Fitting an antibody to a lysine-rich site on an HMA domain-containing protein

Let's begin with a lysine. It sits in a helix with other lysines close by, forming a positively charged patch on our target, an HMA domain-containing protein from Bacteroidota. Our binder is an antibody Fv. All the structures and binding effects here come from computation, not measurement.

The target sequence is: MCSNSINKSLKSIDFVDNVKPNIKTSTFEITFKPSAKVDFDQLKKKVEDAGFTVANFVAAINFNNIQAKTSQPVKVGDKTFYILNARDQNLNGNTEVRIVNKGFVSGKESKKITLATTSPARGVYNVTI

The starting antibody is: VH: QVQLQESGAEVMKPGASVKISCKATGYTFTDYLIEWMKQRPGGGLEYIGEIDPEDGDIYYNEKFKGKATFTADTSSNTAYMQLSSLTSEDSAVYYCAREQEGLNYWGQGTTLTVSS VL: DIELTQSPATLSVTPGDSVSLSCRASQSVSYSFHWYQQKSHEPPRLLIKYIRGLASGIPSRFSGSGSGTDFTLSINSVETEDFGMYFCGQLHGDLMTFGGGTKLEIK

Numbering runs sequentially along each chain, and residues marked heavy or light belong to the antibody. At the start, heavy Glu35, Glu50, Asp52, Glu54 and Asp57, with light Asp94, form salt bridges to the target's helical Lys108, Lys111 and Lys112. CDR-H3 follows the adjoining target loop at Ile113 and Thr114. The light chain also covers target strand residues Arg98 and Thr128 and loop residues Asn85, Arg87 and Ile129. Each variant is built on the running best and compared with it.

The binding call for our first variant, heavy Glu101Asp, is a predicted gain. In CDR-H3, the glutamate makes a backbone-to-backbone hydrogen bond with target Lys112 and rests against Ile113 and Thr114. Aspartate keeps all this and adds hydrogen bonds to the side chain and backbone of Thr114. Being one carbon shorter probably puts its carboxylate where the loop can reach it. This becomes the running best.

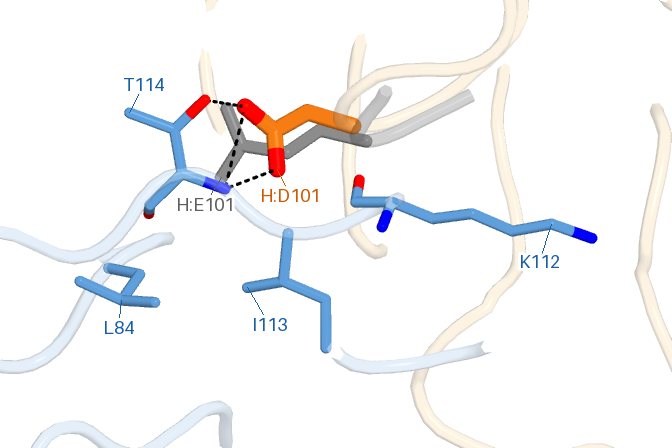
Heavy Glu101Asp beside target Lys112, Ile113 and Thr114, with the old side chain gray, the new one orange and target residues blue. Here and below, any dashes link polar atoms that lie close in one sampled model; the discussion ignores those that don't recur across predictions.

When heavy Tyr32Phe is introduced, predicted binding is essentially unchanged. Either ring at this CDR-H1 position only grazes target Lys111, so the hydroxyl seems to contribute little. We keep tyrosine.

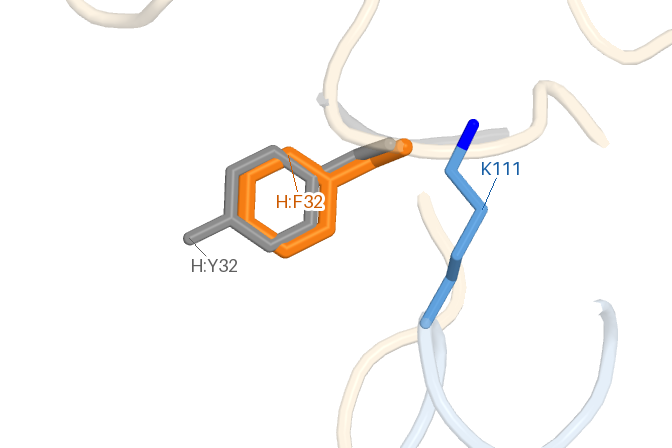
Heavy Tyr32Phe near target Lys111.

Upon heavy Glu99Gln + Asp101Thr, the complex is predicted to form far less readily. Glu99 lies against target Lys112 and Asp101 holds Thr114, but after the swaps no reliable placement of the antibody emerges. Stripping negative charge from CDR-H3 beside a lysine patch is a plausible cause, though we can't divide the blame. We keep both acids.

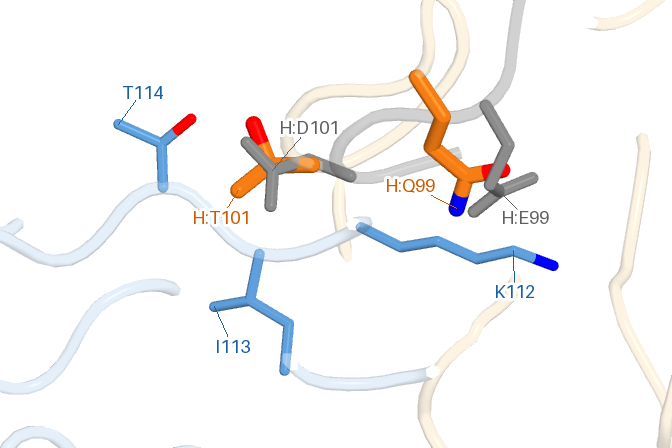
Heavy Glu99Gln + Asp101Thr with target Lys112, Ile113 and Thr114.

Heavy Glu35Asp + light Gly53Tyr renders the modelled binder less potent. In CDR-H1, the shorter acid loses its salt bridge to target Lys112. In CDR-L2, glycine only skims target Asn85 and Arg87, while tyrosine leans on Thr70. The antibody shifts, gaining a bridge from heavy Asp57 to Lys108 but losing contacts with Ile113 and Arg98. Shorter reach or added bulk could be responsible, and neither swap is kept.

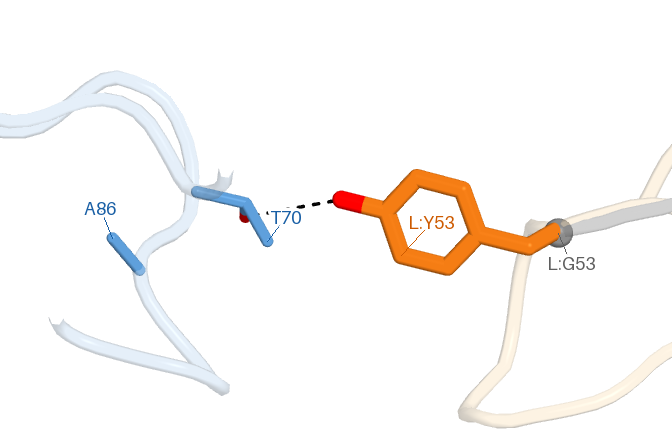
Light Gly53Tyr near target Thr70 and Ala86, with the old binder laid onto the new pose.

For heavy Leu33Phe + light Leu91Thr, the computed binding call is a large gain. Leucine at heavy 33, in CDR-H1, touches target Lys108 and Lys111, and phenylalanine extends that to Lys112. Lysine has a long hydrocarbon stem beneath its charged tip, and an aromatic face can suit both. Heavy Gln100 also settles against Lys112, while light 91, in CDR-L3, gives up its faint contact there. The ring is a tempting explanation, but the swaps arrive together, and both go forward.

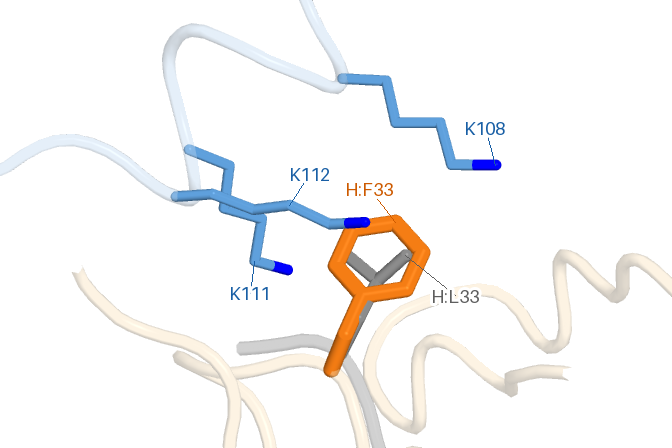
Heavy Leu33Phe among target Lys108, Lys111 and Lys112.

With heavy Phe33Ser + light Tyr50Ile in the running best, predicted binding is greatly weakened. Little serine only brushes target Lys111. In CDR-L2, light 50 leaves Asn85 for a backbone hydrogen bond to Ser71 and contacts with Thr114, Leu115 and Ala116. The antibody now sits differently, perhaps because both rings helped seat it. We set this variant aside.

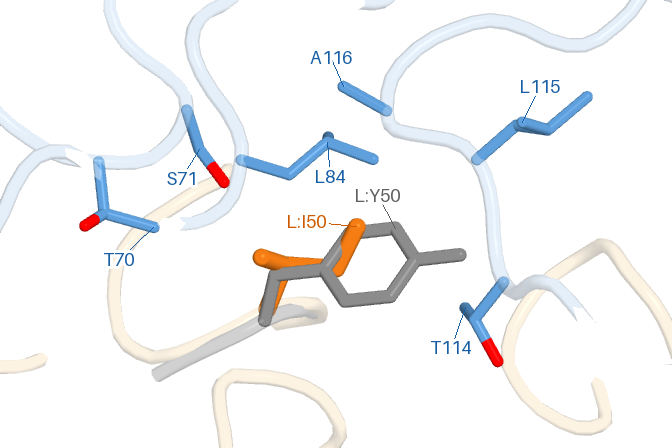
Light Tyr50Ile near target Ser71, Thr114, Leu115 and Ala116, with the old binder laid onto the new pose.

Upon heavy Phe33Gln + Gln100Asp, the modelled complex forms much less readily. Glutamine at 33 makes only glancing contact with the lysines. Aspartate at 100 loses the contact with target Lys112 and the hydrogen bond to Thr114. The pose shifts, and heavy Asp101 loses its bond to the Thr114 side chain too. Adding an acid near lysines is evidently no guarantee, and the running best stands.

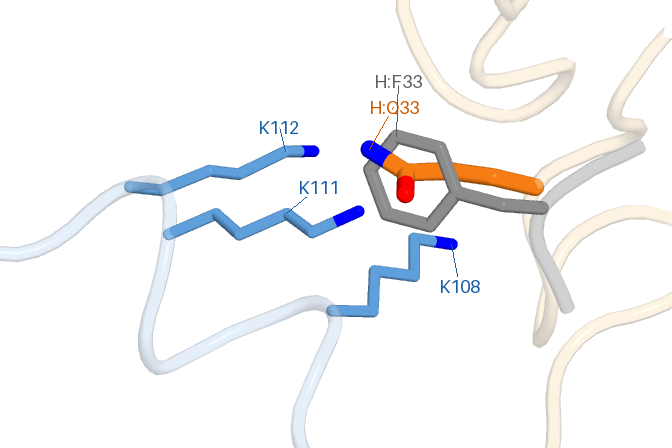
Heavy Phe33Gln with target Lys108, Lys111 and Lys112, the old binder laid onto the new pose.

Light Leu54Met leaves the binder neither more nor less potent in the prediction. Both greasy side chains lie against target Arg87 from CDR-L2, apparently doing the same job. Leucine stays.

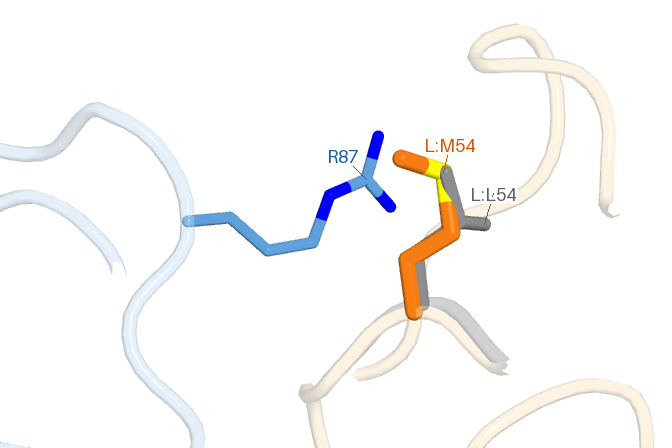
Light Leu54Met against target Arg87.

The binding call for heavy Asp31Glu + Asp101Gly is a large predicted loss. Either acid at 31, in CDR-H1, hardly reaches target Lys111. Glycine at 101 keeps the backbone bond to Lys112 but loses Ile113 and Thr114, and it may loosen CDR-H3. That looks the likelier cause, and a new bridge from heavy Glu99 to Lys112 doesn't make up the difference. We keep neither swap.

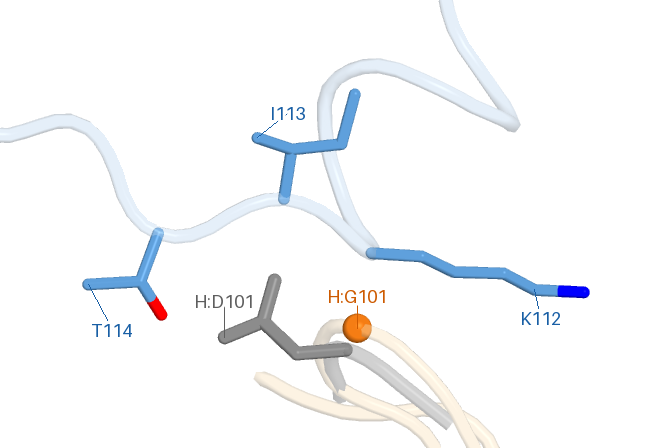
Heavy Asp101Gly beside target Lys112, Ile113 and Thr114.

When heavy Tyr32Val + light Tyr31Arg is introduced, predicted binding improves. Valine, like tyrosine, only grazes target Lys111. In CDR-L1, arginine keeps the tyrosine's contacts with Arg98 and Thr128, adds Ile129, and reaches Glu96 with a salt bridge and a hydrogen bond to its backbone. Elsewhere, heavy Glu99 gains a bridge to Lys112 as heavy Gln100 leaves it, and light Arg52 loses its hydrogen bond to Ile129. The long, positive arginine plausibly drives the gain, though it isn't tested alone. Both swaps join the running best.

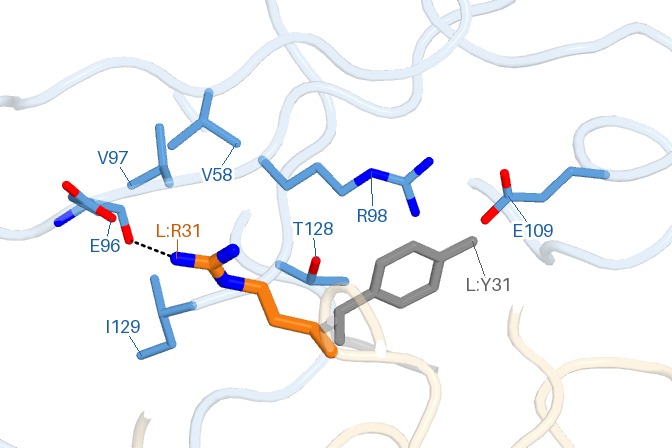
Light Tyr31Arg with target Glu96, Arg98, Thr128 and Ile129.

Upon heavy Phe33Ile + light Arg52Trp, the complex is expected to form less readily. Isoleucine touches the same lysines as phenylalanine, so the contacts don't reveal a cost there. In CDR-L2, arginine rests on target Asn85 and Ile129, whereas tryptophan only skims them, and light Leu54 comes off Arg87. The rigid ring may fit poorly here. The running best is unchanged.

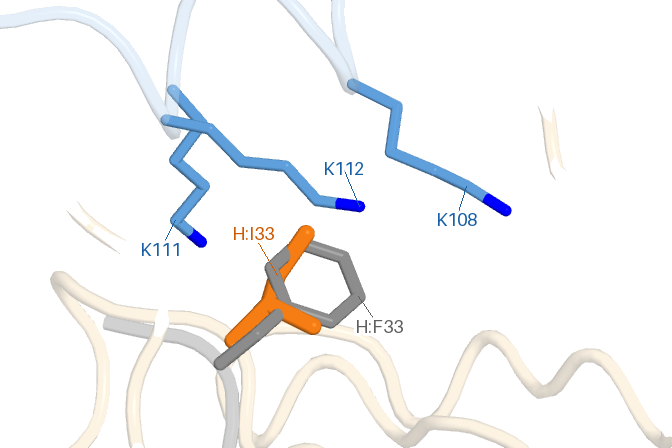
Heavy Phe33Ile among target Lys108, Lys111 and Lys112.

Heavy Glu35Asp + light Leu54Asp renders the binder about equally potent, as modelled. Aspartate at heavy 35 again loses target Lys112, while aspartate at light 54 stays against Arg87 and adds a salt bridge. The effects may cancel, or both may be small. Neither is adopted.

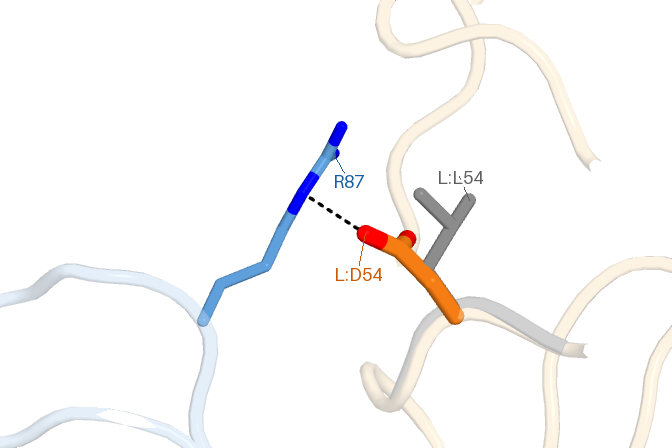
Light Leu54Asp beside target Arg87.

For light Gly53Glu + Leu54Asp, the predicted binding call is no change. Where glycine only brushes target Asn85, glutamate touches it and hydrogen bonds to Thr70 and the backbone of Arg87. Asp54 trades leucine's nonpolar contact for a salt bridge to Arg87. The new bonds bring no evident benefit, perhaps because these groups are equally well satisfied by water. The running best stays.

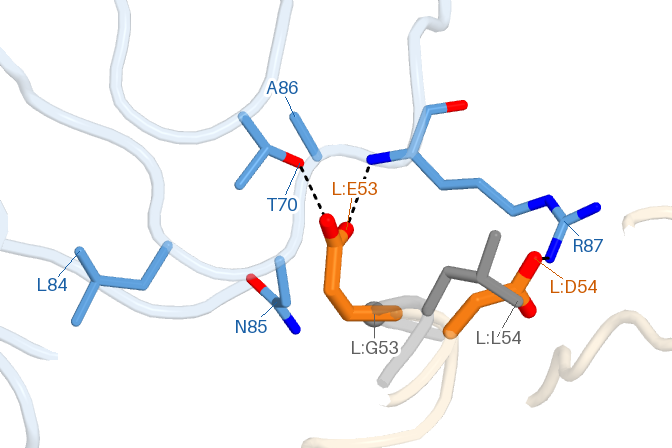
Light Gly53Glu + Leu54Asp near target Thr70, Asn85 and Arg87.

When heavy Asp101Trp + light Leu54Gln is introduced, computed binding is weakened. Tryptophan keeps the backbone bond to target Lys112 and the contact with Ile113, and reaches Leu84 and Thr128. But both it and heavy Gln100 lose their hydrogen bonds to Thr114, and light Gln54 scarcely meets Arg87. Extra bulk seems a poor substitute for that polar fit, and we keep neither swap.

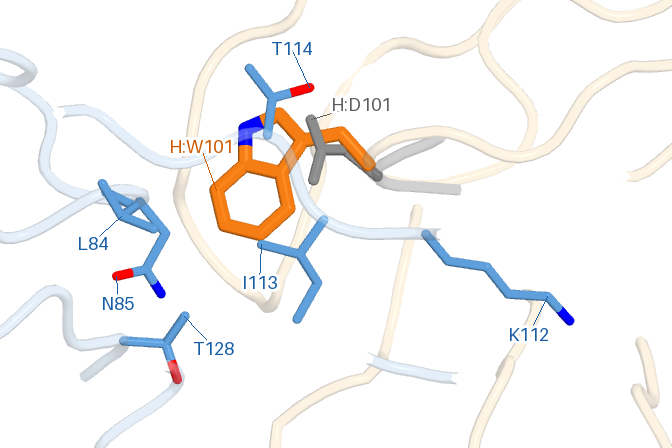
Heavy Asp101Trp with target Leu84, Lys112, Ile113, Thr114 and Thr128.

So the overall best carries heavy Tyr32Val + Leu33Phe + Glu101Asp and light Tyr31Arg + Leu91Thr. It is predicted to bind far better than the start, with a confidently modelled interface.

Its sequence is: VH: QVQLQESGAEVMKPGASVKISCKATGYTFTDVFIEWMKQRPGGGLEYIGEIDPEDGDIYYNEKFKGKATFTADTSSNTAYMQLSSLTSEDSAVYYCAREQDGLNYWGQGTTLTVSS VL: DIELTQSPATLSVTPGDSVSLSCRASQSVSRSFHWYQQKSHEPPRLLIKYIRGLASGIPSRFSGSGSGTDFTLSINSVETEDFGMYFCGQTHGDLMTFGGGTKLEIK

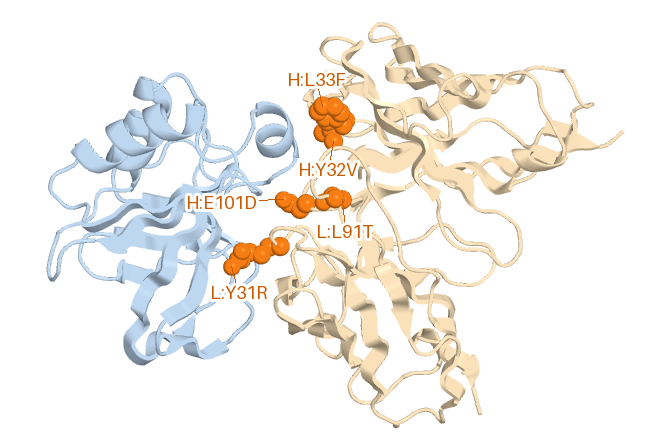
The whole final complex, target pale blue and binder pale orange, with side chains that differ from the start as orange spheres.

What does this target want? The predictions favor surrounding its Lys108, Lys111 and Lys112 with acids, at heavy 35, 50, 52, 54 and 99 and light 94, and laying an aromatic ring against them at heavy 33. They favor a short acid at heavy 101 to hydrogen bond with Thr114, supported by glutamine at heavy 100. They also favor a long, positive side chain at light 31, facing Glu96. Only the aspartate at 101 shows its gain alone, so the other preferences are less certain.

Heavy 32 and light 54 look tolerant, and extra polar bonds around target Arg87 bring no predicted gain. The predictions argue against variants that remove the acid at heavy 101, put a small or polar residue at heavy 33, give up light Tyr50, or add bulky rings at light 52 or 53, though each of those swaps comes with a partner.